An Antibody Fv on a Mixed Aromatic and Charged Face of a DUF3224 Domain Protein

The target is a DUF3224 domain-containing protein from Saccharothrix, and the sequence below may be only one domain of it. The site poses a mixed chemical problem. Its strands offer greasy and aromatic side chains (Ile11, Leu12, Trp14, Tyr58, Phe86) beside charged ones (Asp15, Arg34, Arg36), while its loops add Glu56, Glu118, Arg121 and the exposed backbone of Gly119. A binder must cover the greasy parts, pair with the charges and satisfy the backbone.

Target sequence: MGTQAKSDFEILTWDQDALPGADGGVMATRTTSRHRLSGDIEGEAVAELLMAHAGETYAGIMGMFRVTGSIAGRSGTFVLRNNAVFESGAVRGEVSVVPGSATGELAGLSGDGEYRSEGTRAGVITLDYDLG

The binder is an antibody Fv, numbered sequentially along each chain. Its starting sequence: VH: EVQLQESGPSLVKPSQTLSLTCSVTGDFISLLEWSWIRKFPGNKLEYMGYISSGGSTEYHPSLKSRISITRDTSKNQYYLQLNSVTTEDTATYYCARNFLDYWGQGTSVTVSS VL: DIVLTQSPATLSVTPGDSVSLSCRASQSVEDLLHWYQQKSHESPRLLIKYATELLSGIPSRFSGSGSGTDFTLSINSVETEDFGMYFCQQGYTEIFTFGGGTKLEIK

Co-folded model of the target and the binder:
Amino acid sequence: MGTQAKSDFEILTWDQDALPGADGGVMATRTTSRHRLSGDIEGEAVAELLMAHAGETYAGIMGMFRVTGSIAGRSGTFVLRNNAVFESGAVRGEVSVVPGSATGELAGLSGDGEYRSEGTRAGVITLDYDLG
Amino acid sequence: EVQLQESGPSLVKPSQTLSLTCSVTGDFISLLEWSWIRKFPGNKLEYMGYISSGGSTEYHPSLKSRISITRDTSKNQYYLQLNSVTTEDTATYYCARNFLDYWGQGTSVTVSS
Amino acid sequence: DIVLTQSPATLSVTPGDSVSLSCRASQSVEDLLHWYQQKSHESPRLLIKYATELLSGIPSRFSGSGSGTDFTLSINSVETEDFGMYFCQQGYTEIFTFGGGTKLEIK
């Protein structure tokens, strides 16, 4: 069992473009988004997201978060794989550290986590992690 | 190809309620944030507030007592309601997407007797 | 509220001149400072986001610089279509604020 990091996040930017879609298919988008992280993880995350919008209230979300900052005072960068759902104003996501992606004092980082938002610019992320 | 279009009255009497509609195409309003901005005579811009993807709202402090932003996701529209208007509310009103990357063309509203 | 002060209020120039427009924030907004152009009878158009990032389709003669409290929009070799109003906007706080604008006009 590893250590848990808990942080608030705030969406600072949201740059979304429509992707070309087939006639009659769902709308797909690509988003780059910057987030401020505060708490056990401090720094900034850049999200690169693909979304499939199935109707007006649902989107399947996949992509990554590239984090620059620290976990519990250890500085570095790392990448989280993201798999999430937006449904009726709420986002629920599952994340995992991409093996081998961590740098600096975070080298060797592994872990899994989750995040949520209730349709505001703010949310909470938790990461159960191990530094080896 | 996101497009926003404001509609509503161009003339409103003092003390009445100003009601504007923003119609959106090329996006689903339930998935993003949507804002109202106004430009006064003399080129001053004021961010009035927004409605979030979850339906919650945030407003400029000076407008809090008389502003309402709502939406109808089935029509892909969101709305501005400004109560108890005065001549100082005369402005061009814009709707805008998210972090203001797309704007409507604007609608001119005069508050006059 | 974060106050954005733009200077000068008016720039009168000849096409081909290079110009710089200033925006100063009353407190740090990091790089969350954006620039808009508004021509007569048009809506504002986003030119530069995050202080330095030029939007697709905006001519390369436009550039942005700065962070924190001091920001500059530069236009290298002004063209006739560039005349109009320029506004800065901070995205640091939940309720955004705009600068008072700089009018770029033909001399």

None of this has been measured: the structures are computed models, and how well each candidate binds was estimated from scores on those predicted interfaces.

In the starting model, heavy-chain Phe28, Ser30, Leu31, Leu32 and Glu33 in the first loop face target residues from Trp14 to Arg121, with Glu33 forming a salt bridge to target Arg121. Heavy-chain Ser52, Ser53 and Gly54 in the second loop hydrogen-bond to the backbone of target Gly119. Heavy-chain Phe99 in the third loop lies across the target's Ile11 to Trp14 strand. In the light chain, Asp31 and Lys49 form salt bridges with target Arg34 and Asp15.

The first candidate paired two changes: heavy-chain tyrosine 50 to arginine, in the second loop, and light-chain leucine 32 to methionine, in the first. The tyrosine had rested on target Arg121 and the leucine on target Leu12. The pair scored below the starting design. Methionine kept the Leu12 contact, but the new arginine sat beside target Arg121, and light-chain Glu94 lost its backbone hydrogen bond to that residue. Repulsion between like charges is a plausible cause, though the two changes were not separated.

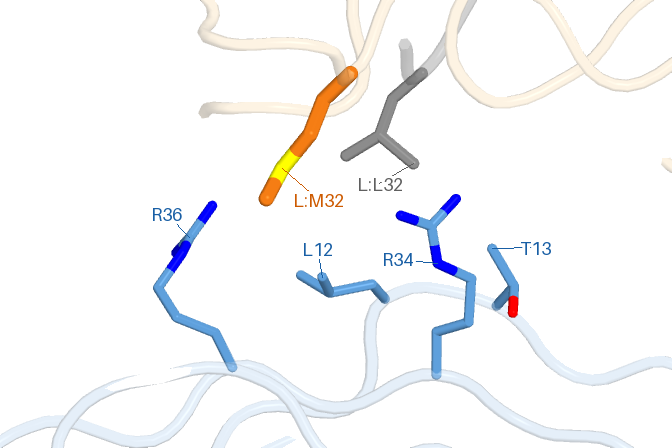
Light-chain leucine 32 to methionine, near target Leu12, Thr13, Arg34 and Arg36, with the old side chain in gray, the new one in orange and the target's residues in blue. Here and below, any dashes link polar atoms that lie close in one sampled model; some don't hold up in repeat predictions, and the text doesn't count them.

Next came heavy-chain serine 52 to lysine. The serine side chain had hydrogen-bonded to the backbone of target Gly119. The change is predicted to be harmful. Lysine made only slight contact with target Glu118, and neighboring Gly54 lost its own backbone bond to Gly119, although heavy-chain Glu33 gained contacts with target Thr120. The likely cost is the loss of a small polar group that fitted against the Gly119 backbone.

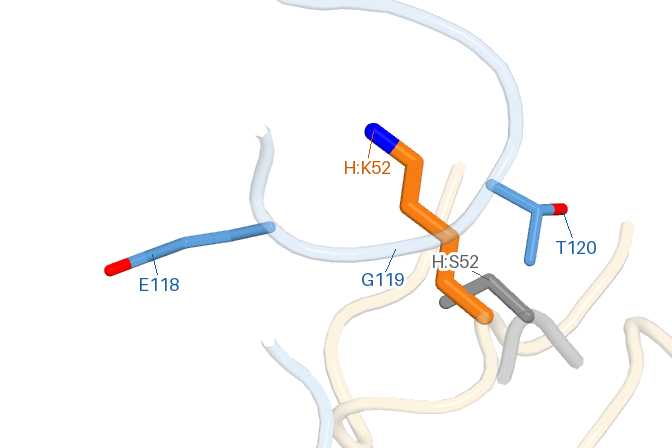
Heavy-chain serine 52 to lysine, near target Glu118, Gly119 and Thr120.

The third candidate changed heavy-chain leucine 31 to phenylalanine, in the first loop, where leucine had touched target His53 and Phe86. This was a better predicted binder, and it became the running best. Phenylalanine reached His53, Glu56, Thr57, Tyr58, Ala59 and Phe86 on the target. A larger, aromatic side chain probably suits this partly aromatic patch because it covers more of it.

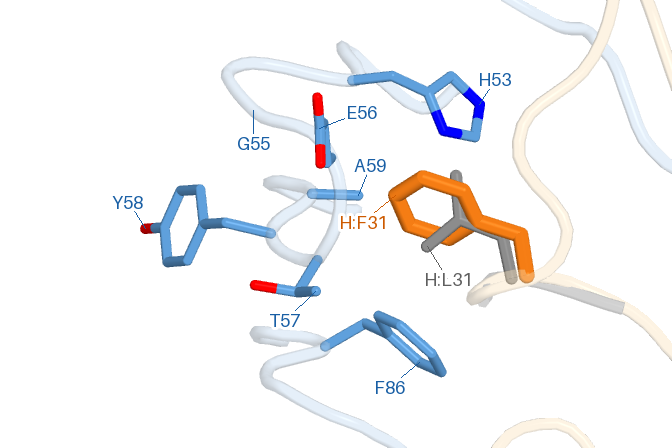
Heavy-chain leucine 31 to phenylalanine, near target His53, Gly55, Glu56, Thr57, Tyr58, Ala59 and Phe86.

With Phe31 in place, two second-loop changes were made together: heavy-chain tyrosine 50 to tryptophan and serine 52 to aspartate. Tyr50 had packed against target Arg121, and Ser52 had bonded to the Gly119 backbone. The pair scored far below the running best. Tryptophan hardly met Arg121, while aspartate touched Gly119 without the hydrogen bond, and Gly54 again lost its backbone bond there. Weaker contact with both target residues may explain the large drop, but the shares of the two changes are unknown.

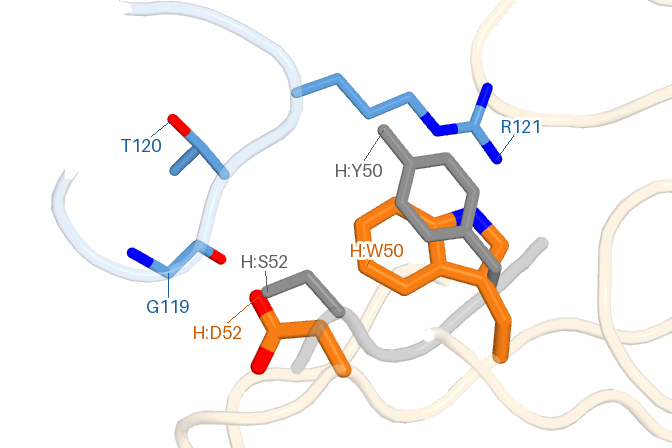
Heavy-chain tyrosine 50 to tryptophan and serine 52 to aspartate, near target Gly119, Thr120 and Arg121.

Attention then moved to the light chain, with leucine 32 to isoleucine and tyrosine 50 to histidine. Leu32 made only light contact with target Leu12, Thr13 and Arg34; Tyr50 packed on Thr13 and Asp15 and hydrogen-bonded to Asp15. Together the changes are predicted to bind more weakly. Isoleucine packed on Leu12 and Thr13, but histidine kept only Thr13. The contacts do not show which change was responsible.

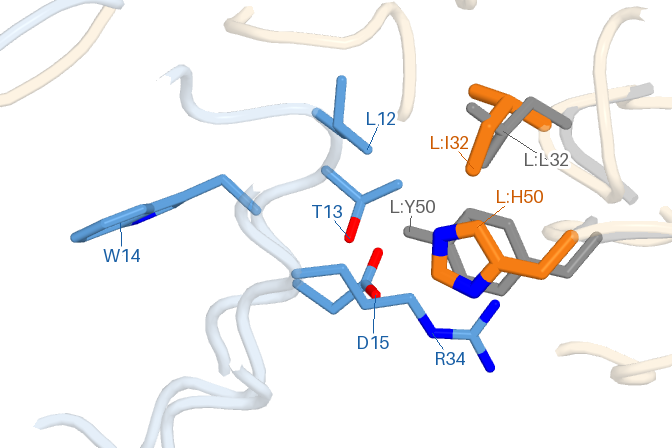
Light-chain leucine 32 to isoleucine and tyrosine 50 to histidine, near target Leu12, Thr13, Trp14, Asp15 and Arg34.

Heavy-chain phenylalanine 28 to tyrosine followed, in the first loop. In the running best, Phe28 packed on target Glu56. The change is predicted to be harmless, scoring about level. Tyrosine also touched target Met27 and His53, while heavy-chain Asn98 lost its contacts with target Trp14. Both residues are aromatic and similar in size, which probably accounts for the small effect.

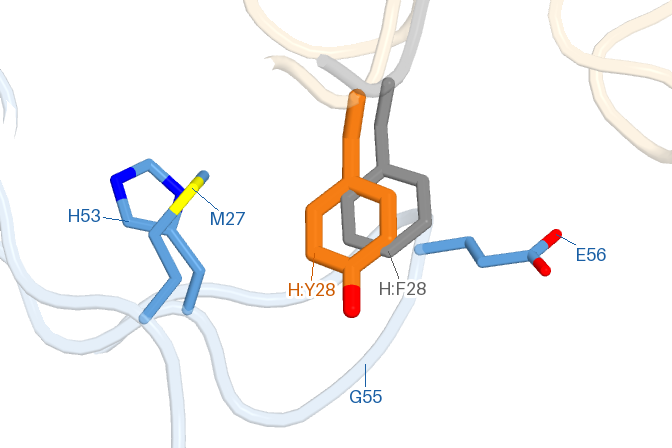
Heavy-chain phenylalanine 28 to tyrosine, near target Met27, His53, Gly55 and Glu56.

Heavy-chain serine 30 to threonine altered a residue whose side chain hydrogen-bonded to the backbone of target Glu56. The predicted effect is negative. Threonine kept that bond, so its loss cannot be the reason; the extra bulk may fit less well here.

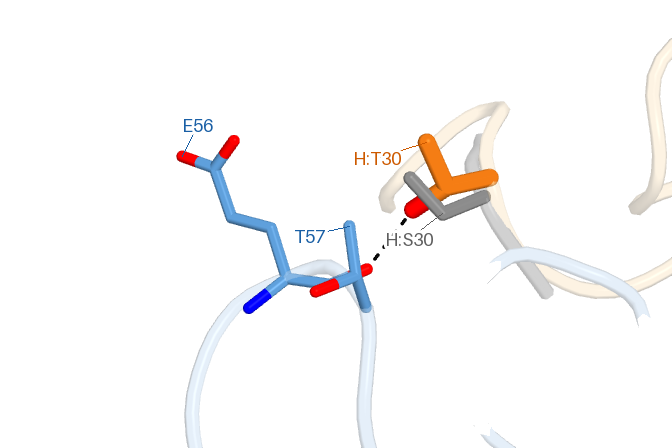
Heavy-chain serine 30 to threonine, near target Glu56 and Thr57.

Light-chain leucine 32 to valine then tested that position alone, where leucine only grazed target Leu12, Thr13 and Arg34. It proved a poorer predicted binder. Valine still brushed Leu12 and Thr13, and light-chain Glu30 lost a salt bridge with target Arg36. The direct contacts changed too little to explain the result.

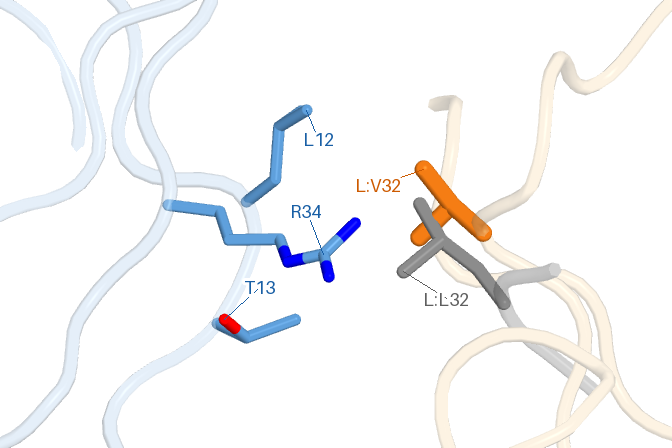
Light-chain leucine 32 to valine, near target Leu12, Thr13 and Arg34.

In the heavy chain's third loop, asparagine 98 became aspartate. The asparagine side chain had hydrogen-bonded to the backbone of target Trp14 and packed on that residue. This candidate scored below the running best. Aspartate kept the packing but not the hydrogen bond. That bond had also vanished with Tyr28, at no predicted cost, so the added negative charge, with no positive partner among its contacts, may matter more.

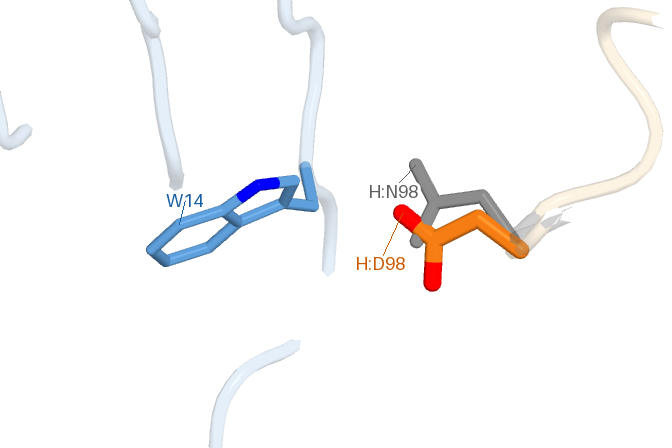
Heavy-chain asparagine 98 to aspartate, near target Trp14.

Light-chain glutamate 30 to threonine removed the residue that formed a salt bridge with target Arg36. The score was about the same as that of the running best. Threonine made no lasting contact with the target, which suggests that this salt bridge adds little in the model. It also makes the bridge's loss an unlikely explanation for the valine result at light-chain position 32.

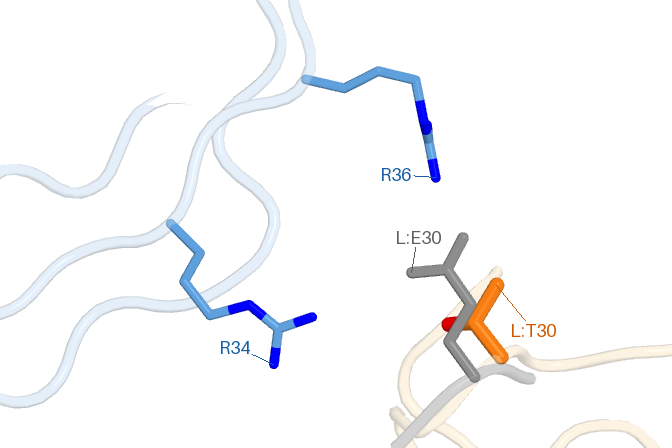
Light-chain glutamate 30 to threonine, near target Arg34 and Arg36.

Heavy-chain glycine 54 to aspartate changed a residue bonded backbone to backbone with target Gly119. It is predicted to bind more weakly. Aspartate packed on target Gly89, but the Gly119 bond disappeared, as did the one from heavy-chain Ser52. A side chain where glycine had none probably disturbs the close approach of the two backbones.

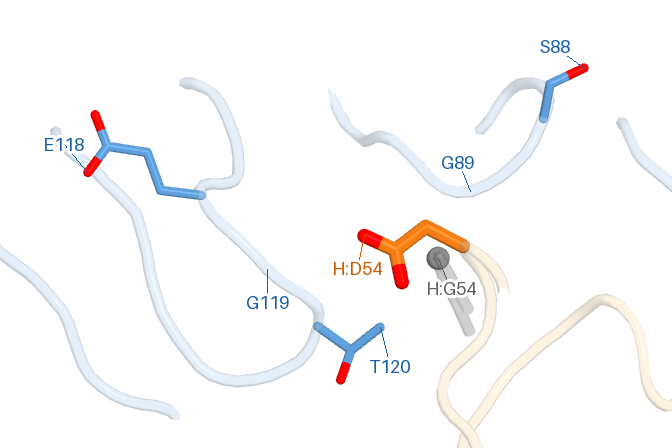
Heavy-chain glycine 54 to aspartate, near target Ser88, Gly89, Glu118, Gly119 and Thr120.

The next candidate combined heavy-chain serine 30 to lysine with glycine 54 to serine. Ser30 had bonded to the backbone of target Glu56, and Gly54 to that of Gly119. The pair scored far below the running best, despite a richer set of contacts. Lys30 bonded to the backbone of target Gly55, Glu56 and Tyr58, and Ser54 to that of Glu118 and Gly119, but Phe31 lost its packing on Glu56 and Thr57. Added bulk at both positions may have shifted Phe31; the contacts do not prove it, nor do they divide the blame.

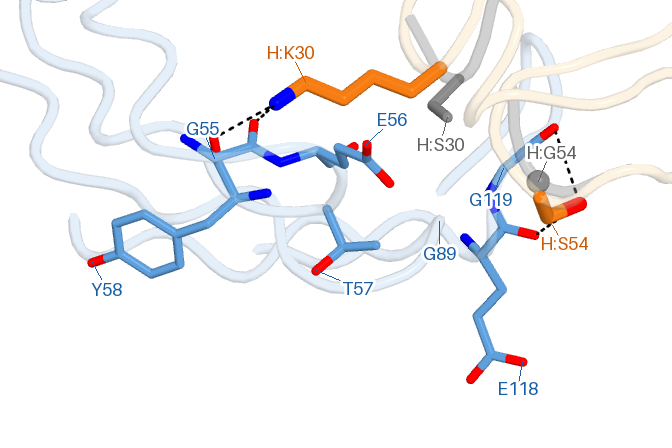
Heavy-chain serine 30 to lysine and glycine 54 to serine, near target Gly55, Glu56, Thr57, Tyr58, Gly89, Glu118 and Gly119.

Light-chain tyrosine 50 to threonine tested a residue that packed on target Thr13 and Asp15 and hydrogen-bonded to Asp15. The change is predicted to be neutral. Threonine scarcely met Thr13 and Arg34, but light-chain Lys49, which already paired with Asp15, now packed on it too. That opposite charge may make up for the lost tyrosine contacts.

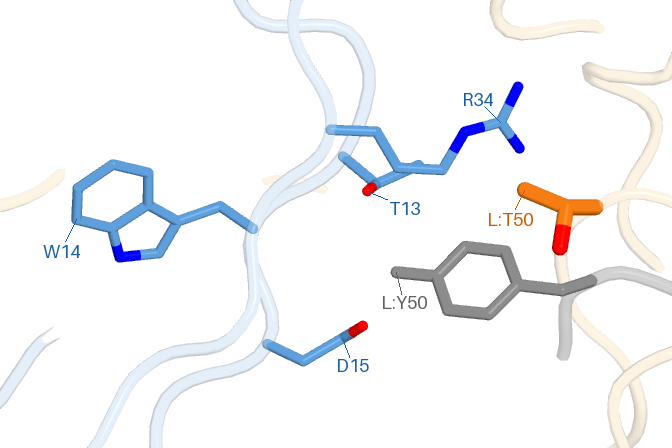
Light-chain tyrosine 50 to threonine, near target Thr13, Trp14, Asp15 and Arg34.

Heavy-chain phenylalanine 99 to arginine replaced a third-loop residue that covered target Ile11, Leu12, Thr13, Trp14 and Arg121. The predicted effect is positive, and the candidate became the running best. Arginine gave up most of that packing and sat near the like charge of Arg121, but its side chain hydrogen-bonded to the backbone of Ile11 and Leu12. Those polar bonds may outweigh the losses, though the contacts alone would not have made this obvious.

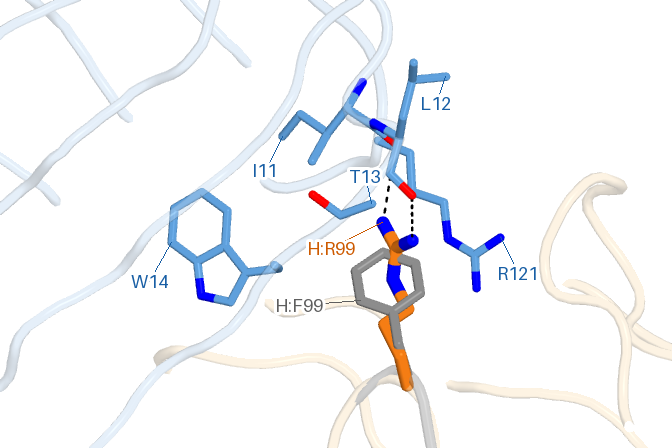
Heavy-chain phenylalanine 99 to arginine, near target Ile11, Leu12, Thr13, Trp14 and Arg121.

On that background, heavy-chain phenylalanine 28 to tyrosine returned, now with serine 53 to proline. Phe28 packed on target Met27, His53 and Glu56; Ser53 packed on Phe86 and hydrogen-bonded to the Gly119 backbone through both its side chain and its own backbone. The pair scored above the running best and replaced it. Tyr28 kept the same three neighbors, while Pro53 lost both hydrogen bonds and packed on Phe86 and Gly119. Nonpolar contact with Phe86 may favor proline, but it was never tried alone. Tyrosine 28 had been neutral earlier, on a different background.

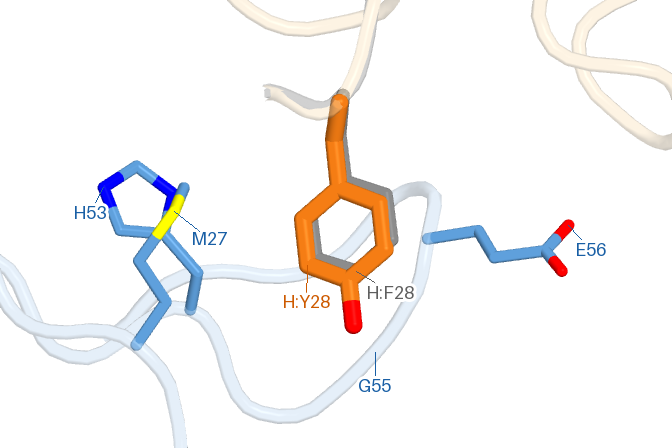
Heavy-chain phenylalanine 28 to tyrosine, near target Met27, His53, Gly55 and Glu56.

That candidate is the overall best, predicted to bind far more tightly than the starting design. It carries four heavy-chain changes: Tyr28, Phe31, Pro53 and Arg99. Its sequence: VH: EVQLQESGPSLVKPSQTLSLTCSVTGDYISFLEWSWIRKFPGNKLEYMGYISPGGSTEYHPSLKSRISITRDTSKNQYYLQLNSVTTEDTATYYCARNRLDYWGQGTSVTVSS VL: DIVLTQSPATLSVTPGDSVSLSCRASQSVEDLLHWYQQKSHESPRLLIKYATELLSGIPSRFSGSGSGTDFTLSINSVETEDFGMYFCQQGYTEIFTFGGGTKLEIK

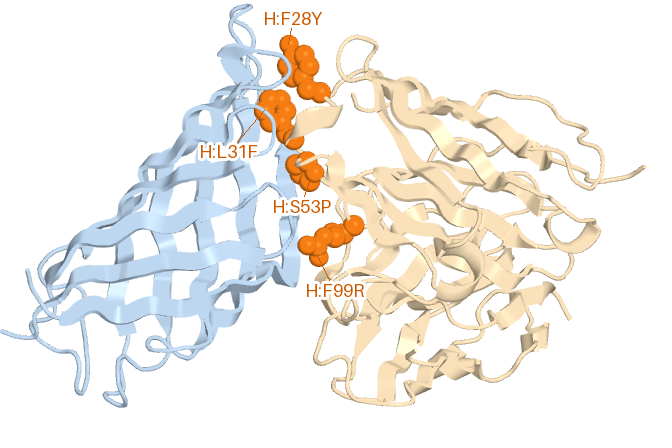
The whole complex, with the target in pale blue, the binder in pale orange and the side chains that differ from the start shown as orange spheres.

For this target, the predictions favor a heavy chain that carries most of the interface. Position 31 wants a large aromatic side chain against His53, Tyr58 and Phe86, and position 28 accepts either phenylalanine or tyrosine. Position 99 favors arginine, which can bond to the strand backbone at Leu12. Near Gly119, position 54 is best left as glycine and position 52 as a small polar serine; proline at 53 looks promising but was tested only alongside Tyr28. Serine at 30 and asparagine at 98 both outscored their replacements, although lysine at 30 was tried only in a pair. Tyrosine at 50 is the safer choice beside Arg121, since arginine and tryptophan appeared only in poorer pairs. Heavy-chain Glu33 and light-chain Asp31 and Lys49 pair with target charges and were never varied, so keeping them is prudent rather than proven. In the light chain, leucine 32 is worth keeping, while positions 30 and 50 tolerated threonine. What to avoid is bulk or charge pushed into the tight Gly119 contact, and the assumption that more contacts mean a better predicted binder.